User: The target is a DUF1653 domain-containing protein from the Bacillus cereus group.

Target sequence: MKYFDMYKHHKGGEYLYFGISIPLQDDEINFTLHGSGLSKVGVAKHEETLETVELYDYFGLQRSGGAGLIFTDTKIPLVIYQSTEDEGEENIWARPVDKFFGPTVLQNGKIGPRFTLKK

Starting nanobody: QVQLQESGGGLVQAGGSLRLSCAASGRFSDRYNMGWFRKAPGKEREFVAAISWSTGSTYYADSVKGRFAFSRDNAKNTVYLQMNSLKPEDTAVYYCVAKERVDGIRRYLESKFYWGQGTQVTVSS

Here is the predicted structure of the unmutated complex.
């Protein structure tokens, strides 16, 4: 079983961190690479828009043959994550990278990290 | 679990053909997608071809498209890579690989590639 990094949200929740997606609509990504080689592997819900984000694998881009890359049909990269209280494929979330790793107003009124790596 | 055994490599003149085989232990089912990677000296492993077990759809690297053909024989638990119009730059160790086809991001991220031992292909000029 692969272990995922865990993050703690500033309001107390704990989350499994699955990684940062590669955005297929990014003009720097060669769209022809994802044509017939893309396989849907799941869905996430966008934390801001609540829309479904489809998650893809592209078999031919796994140079090492072991790393699980995540692609999204979006213009920007997204962090993919799930509450430790959820099970299986339940409630997979997607959030812009700068919103996941960026600062927020903490409960004490100070500015600090929205998510903190646990350990 | 899947164990993979490649065969069919060898020495061939430029312009020639070889057919690689990859036999898998266990069932070839719609649970696995299959592929070929290759490793030349001084280069990183590169993708060559893949086939979806369930649909039979094939995918090729641009460098081999039109020259290589990937196929399968379900009765023999074997996939094949027909390599035609071989060039010296095709010289490499060729590896058969398998990855479990999954529905679910957690299952996908926990799945692994299974790699064969490799078979040498040498194309002389």
């Amino acid at each position: 079983m692969k272990y995922f990094d865990m993050y703690k949200h500033h309001k107390g929740g704990e989350y499994l961190y699955f990684g940062i997606s590669i955005p297929l609509q990014d003009d720097e990504i060669n769209f022809t690479l994802h044509g017939s080689g893309l396989s849907k592997v799941g869905v996430a819900k966008h934390e801001e828009t609540l829309e479904t984000v489809e998650l893809y694998d592209y078999f031919g881009l796994q140079r090492s043959g072991g790393a699980g890359l995540i692609f999204t049909d979006t213009k920007i990269p997204l962090v993919i994550y799930q509450s430790t209280e959820d099970e299986g494929e339940e409630n997979i979330w997607a959030r812009p990278v700068d919103k996941f790793f960026g600062p927020t107003v903490l409960q004490n009124g100070k500015i600090g990290p929205r998510f903190t790596l646990k350990k | 679990q899947v164990q993979l055994q490649e065969s069919g490599g060898g020495l061939v003149q430029a312009g020639g053909s070889l057919r690689l085989s990859c036999a898998a232990s266990g069932r070839f089912s719609d649970r696995y997608n299959m592929g070929w990677f290759r490793k030349a000296p001084g280069k990183e492993r590169e993708f060559v071809a893949a086939i979806s077990w369930s649909t039979g759809s094939t995918y090729y690297a641009d460098s081999v498209k039109g020259r290589f053909a990937f196929s399968r024989d379900n009765a023999k638990n074997t996939v094949y890579l027909q390599m035609n119009s071989l060039k010296p730059e095709d010289t490499a160790v060729y590896y058969c690989v398998a990855k479990e086809r999954v529905d679910g991001i957690r299952r996908y991220l926990e799945s692994k590639f299974y790699w064969g031992q490799g078979t040498q292909v040498t194309v002389s000029s």

Reply: Every structure and effect here comes from a computed prediction of the interface, not from measurement.

User: What do I105L, Y108F and L109F do in the binder's CDR3?

Reply: This candidate ranks far worse than the start. Originally, I105 and L109 nestle against a hydrophobic patch around target F18 and I70, while Y108 hydrogen bonds to target D57, Q62 and the L69 backbone. The variant has no reliable pose. Losing the hydroxyl or reshaping the hydrophobic side chains could each be responsible.

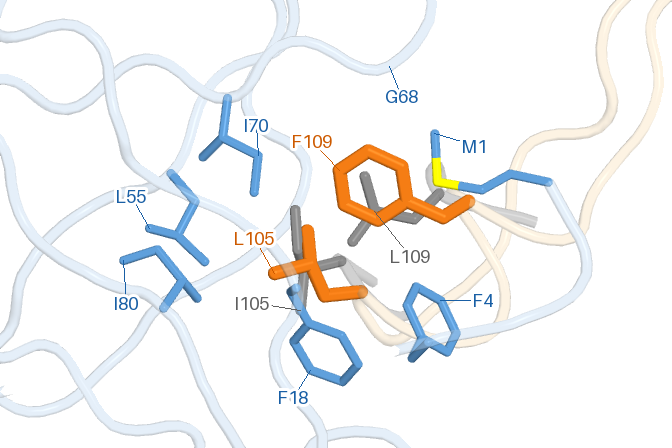
I105L and L109F near target F4, F18, L55 and I70, with old side chains gray, new ones orange and target residues blue. In every panel, a dashed line is a polar contact in that particular model; only those that persist from model to model count as bonds in the text.

User: What about I105M with E110Y?

Reply: Predicted affinity decreases sharply. Branched I105 fits against target F18, L55, I70 and I92, whereas E110 only grazes the target's N-terminus. Flexible methionine may fit less well, but the binder cannot be placed confidently, and the new tyrosine may also contribute.

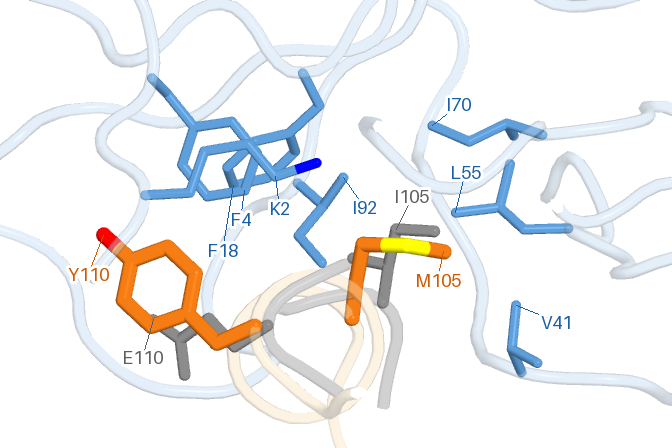
I105M and E110Y beside target K2, F4, F18, L55 and I70.

User: And K99R, G104D and R107N, all in CDR3?

Reply: The predicted effect is negative. At the start, K99 lightly touches target D57, G104 makes a backbone hydrogen bond with target V41, and the R107 backbone bonds to target E89. Replacing glycine might strain the loop, though no dependable pose emerges to show it.

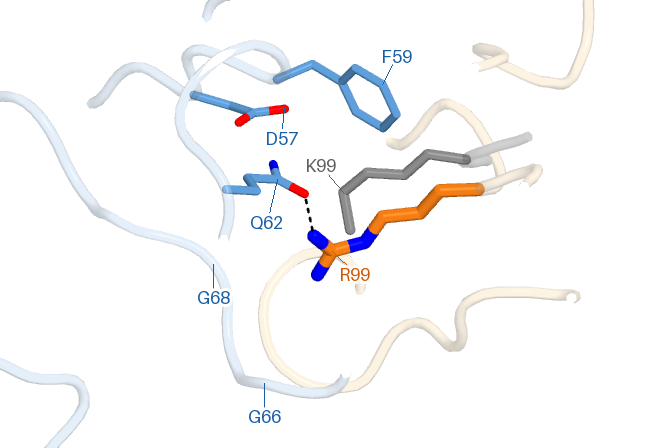
K99R near target D57, F59 and Q62.

User: Suppose K99R comes with Y108R and E110D instead?

Reply: That candidate ranks worse, and its placement is uncertain. Arginine replaces the Y108 ring that lies against target V41, D57, G68 and L69. This could matter more than the other changes, which affect marginal contacts, but none is isolated.

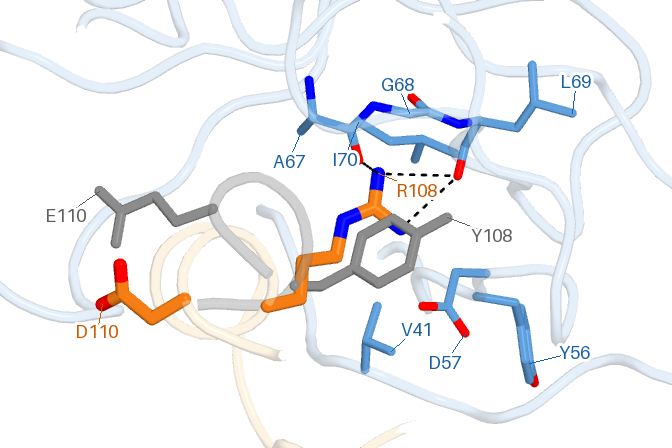
Y108R and E110D with target V41, D57, G68 and L69.

User: How does Y108E fare alone?

Reply: It is expected to reduce affinity. Tyrosine offers both packing and a hydrogen bond to target D57. The new contacts are unresolved, but a negative charge plausibly suits neither that aspartate nor the target's nonpolar V41.

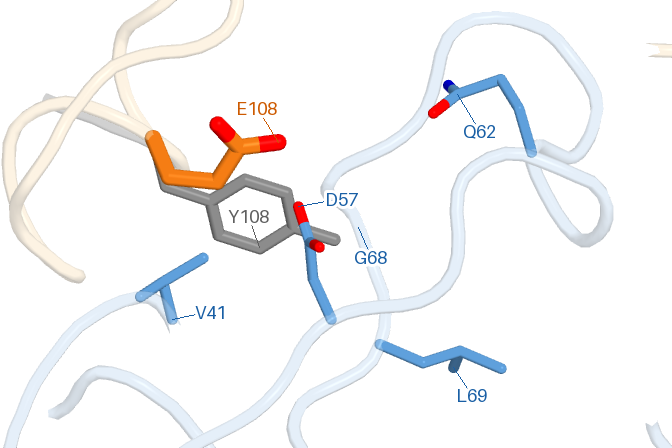
Y108E among target V41, D57, Q62 and L69.

User: What does E110S do?

Reply: Predicted affinity increases, making this candidate the current lead. Glutamate at this CDR3 position skims target M1, K2 and F4, and the smaller, neutral serine still skims K2 and F4. Such faint contacts do not explain the gain.

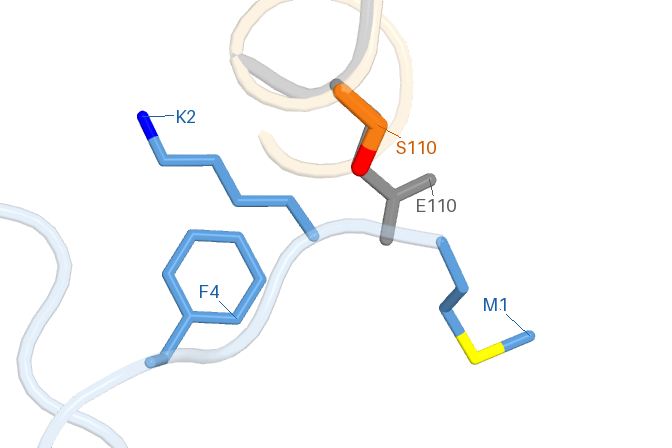
E110S beside target M1, K2 and F4.

User: With S110 in place, what follows from R107K and L109P?

Reply: The candidate ranks far worse than the current lead and has no trustworthy pose. In the lead, R107 hardly reaches target E89, but L109 rests on target F4, F18 and I70. Proline may sacrifice that packing and distort the loop, although its effect cannot be separated from the lysine's.

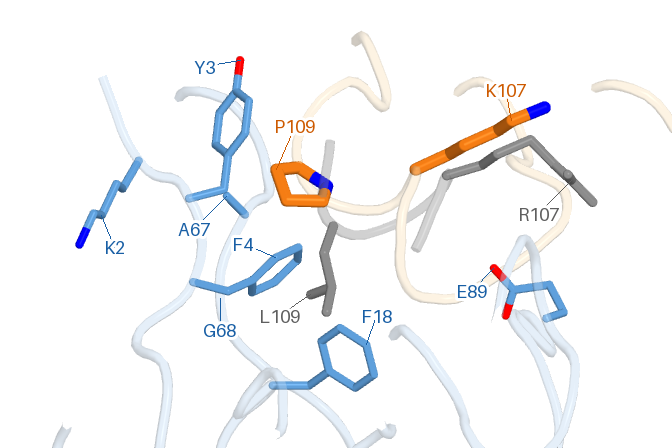
L109P and R107K near target F4, F18 and E89.

User: What happens with Y108L?

Reply: Predicted affinity decreases. Leucine still touches target V41 and D57, but gives up tyrosine's packing on target G68 and L69 and its hydrogen bonds. Binder I105 also loses its backbone bond to target V41, and binder F113 leaves target F59. A new salt bridge from binder K99 to target D57 apparently does not compensate.

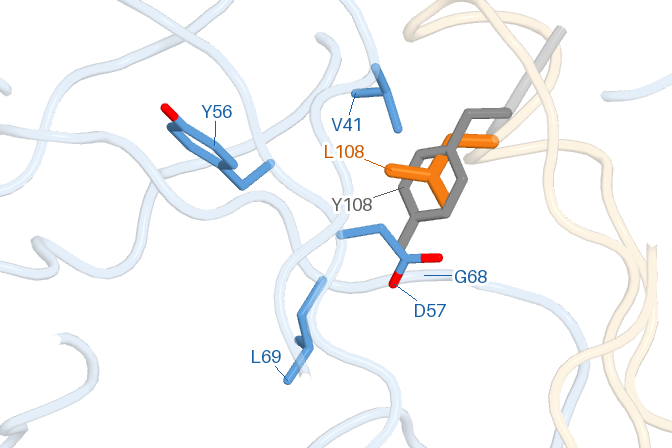
Y108L with target V41, D57, G68 and L69.

User: And V102F, earlier in CDR3?

Reply: It ranks worse. Valine and the larger phenylalanine both merely brush target K40 and V41, so the ring finds no extra packing. The contacts leave the decline unexplained.

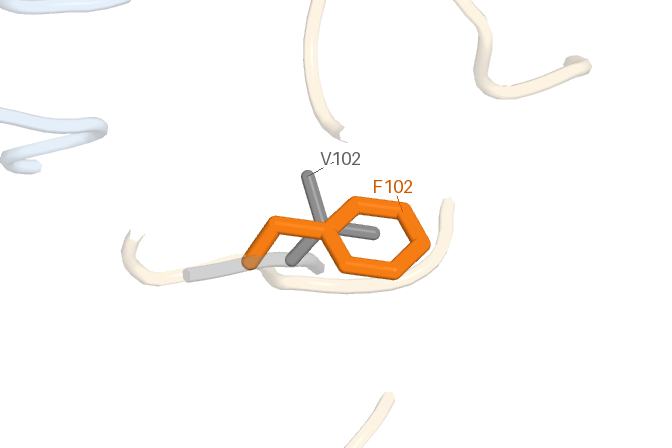
V102F, with no target residue close enough to draw.

User: How about V97L, G104H and L109E together?

Reply: They are expected to reduce affinity greatly. In the current lead, V97 meets target F59, G104 pairs with the target V41 backbone, and L109 covers target F4, F18 and I70. Putting a charge on that hydrophobic patch is a plausible cost, but with several changes and an uncertain pose, the cause stays open.

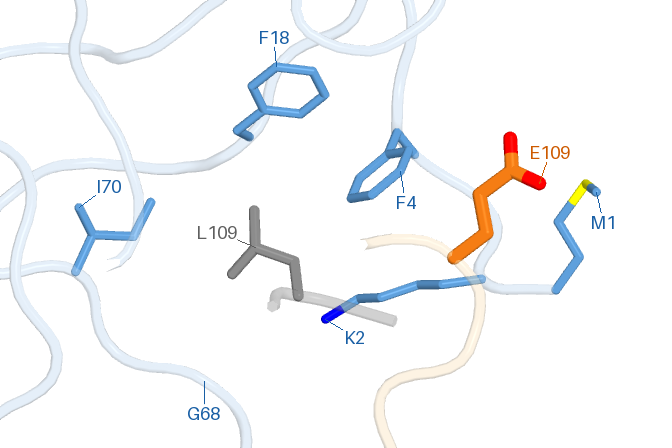
L109E, laid onto the earlier design's pose, near target F4, F18 and I70.

User: What does Y59F do in the binder's CDR2?

Reply: The ranking is essentially unchanged, so the current lead keeps tyrosine. Without its hydroxyl, the ring contacts target Y58 instead of S36, and the similar ranking suggests the hydroxyl contributes little.

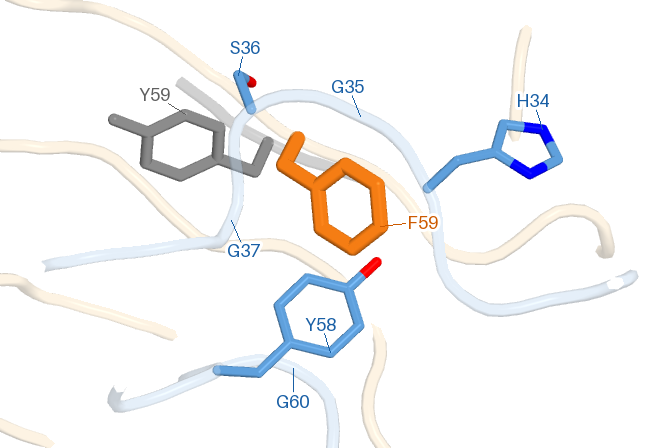
Binder Y59F near target H34, S36, G37 and Y58.

User: What about M34V in CDR1 with F113M in CDR3?

Reply: The predicted effect is positive, and both join E110S in the current lead. Binder residue 34 stays at the fringe of target F59, while M113 preserves phenylalanine's packing on target F59 and Q62. Binder N33 now also meets target F59, and binder R45 hydrogen bonds to target S64. Slimmer side chains may let the binder settle differently, but neither change earns the credit alone.

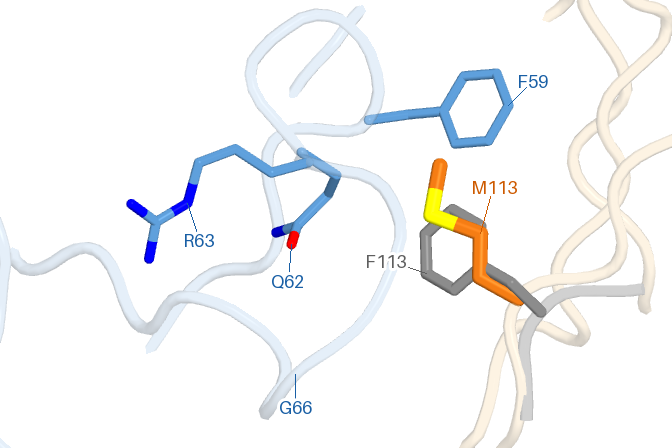
F113M beside target F59, Q62, R63 and G66.

User: How does Y108L behave in this background?

Reply: It ranks far worse. Leucine again keeps only the contacts with target V41 and D57, dropping the hydrogen bonds to target D57, Q62 and L69. Binder I105 loses its backbone bond to target V41, and binder F37 leaves target G60. These losses seem to outweigh a new bond from binder R106 to the target G88 backbone.

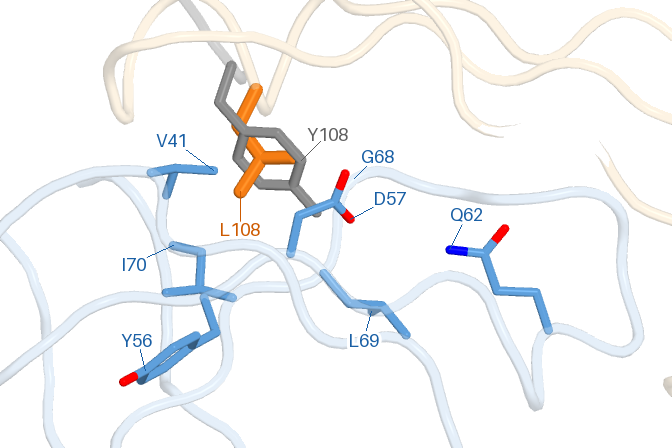
Y108L among target V41, D57, Q62 and L69.

User: And S52L in CDR2 with L109A?

Reply: Predicted affinity decreases steeply, and no convincing pose remains. S52 has no consistent target contact, whereas L109 lies against target F4, F18 and I70. Alanine is probably too short to cover that patch, though S52L may share the blame.

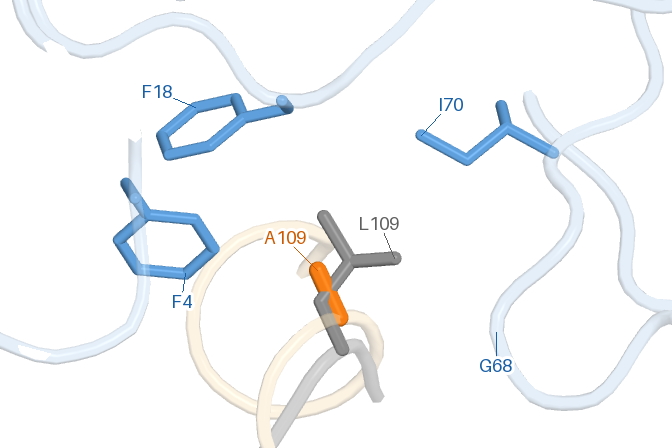
L109A facing target F4, F18, G68 and I70.

User: What is the effect of D103T in CDR3?

Reply: The candidate ranks worse. Aspartate and neutral threonine each make only glancing contact with target V41, and binder F47 gains packing on target F59. Nothing in these contacts accounts for the drop.

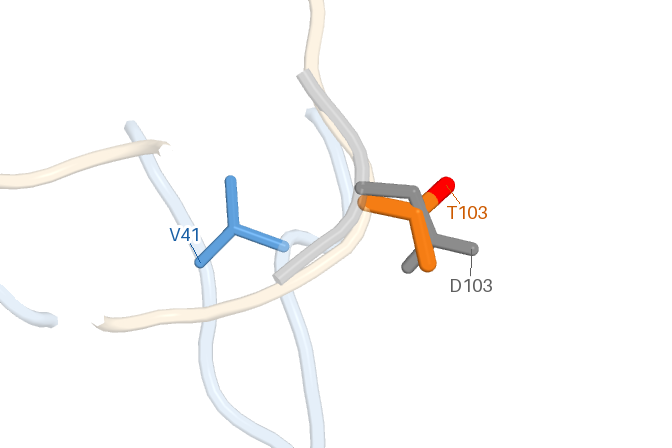
D103T next to target V41.

User: What if S52D, D103T and Y108L are combined?

Reply: Together they are expected to enhance affinity, and this candidate becomes the current lead. Unlike serine, D52 just reaches target S36. T103 still grazes target V41, and L108 again touches target V41 and D57 without tyrosine's hydrogen bonds. Binder F37 gains packing on target Q62, while binder R45, I105 and R106 lose hydrogen bonds to target S64, V41 and E89, respectively.

D103T and Y108L each rank worse alone on the same lead, so the gain presumably depends on S52D or on interplay among the changes. The contacts do not reveal how.

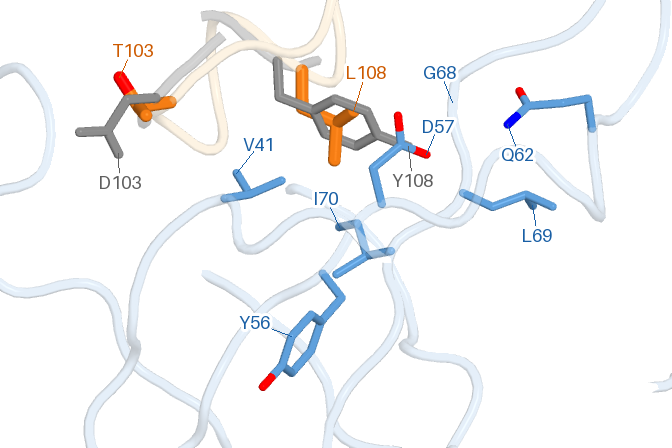
Y108L and D103T near target V41, D57, Q62 and L69.

User: Which design ranks best overall?

Reply: That candidate does, carrying M34V, S52D, D103T, Y108L, E110S and F113M. It ranks far better than the start, and its interface is predicted with confidence.

Final sequence: QVQLQESGGGLVQAGGSLRLSCAASGRFSDRYNVGWFRKAPGKEREFVAAIDWSTGSTYYADSVKGRFAFSRDNAKNTVYLQMNSLKPEDTAVYYCVAKERVTGIRRLLSSKMYWGQGTQVTVSS

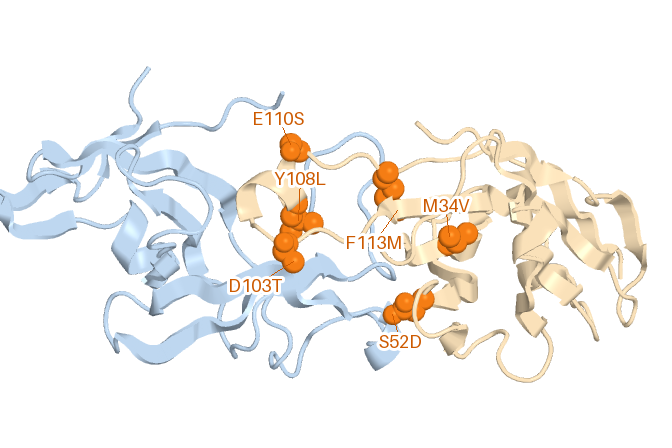
The whole final complex, with the target pale blue, the binder pale orange and side chains that differ from the start as orange spheres.

User: What does this target want from a binder?

Reply: The predictions favor covering its hydrophobic surfaces. Branched aliphatic side chains at binder I105 and L109 occupy the patch formed by target F4, F18, L55 and I70. Target F59 is surrounded by binder N33, F37, F47, A50, V97 and K99, a largely nonpolar set. Nearby, binder position 59 accepts tyrosine or phenylalanine, and binder M113 lies against target Q62.

Polar contacts complete the modelled interface. Binder K99 forms a salt bridge with target D57, binder G104 pairs with the target V41 backbone, and binder R106 hydrogen bonds to target Q82. Binder position 108 favors tyrosine, with leucine coming out ahead only alongside D52 and T103, while position 110 favors serine over glutamate.

The predictions argue against charge at binder position 108 and phenylalanine at 102. They also favor leaving G104, I105 and L109 intact: every candidate altering them ranks worse, although each carries other changes too.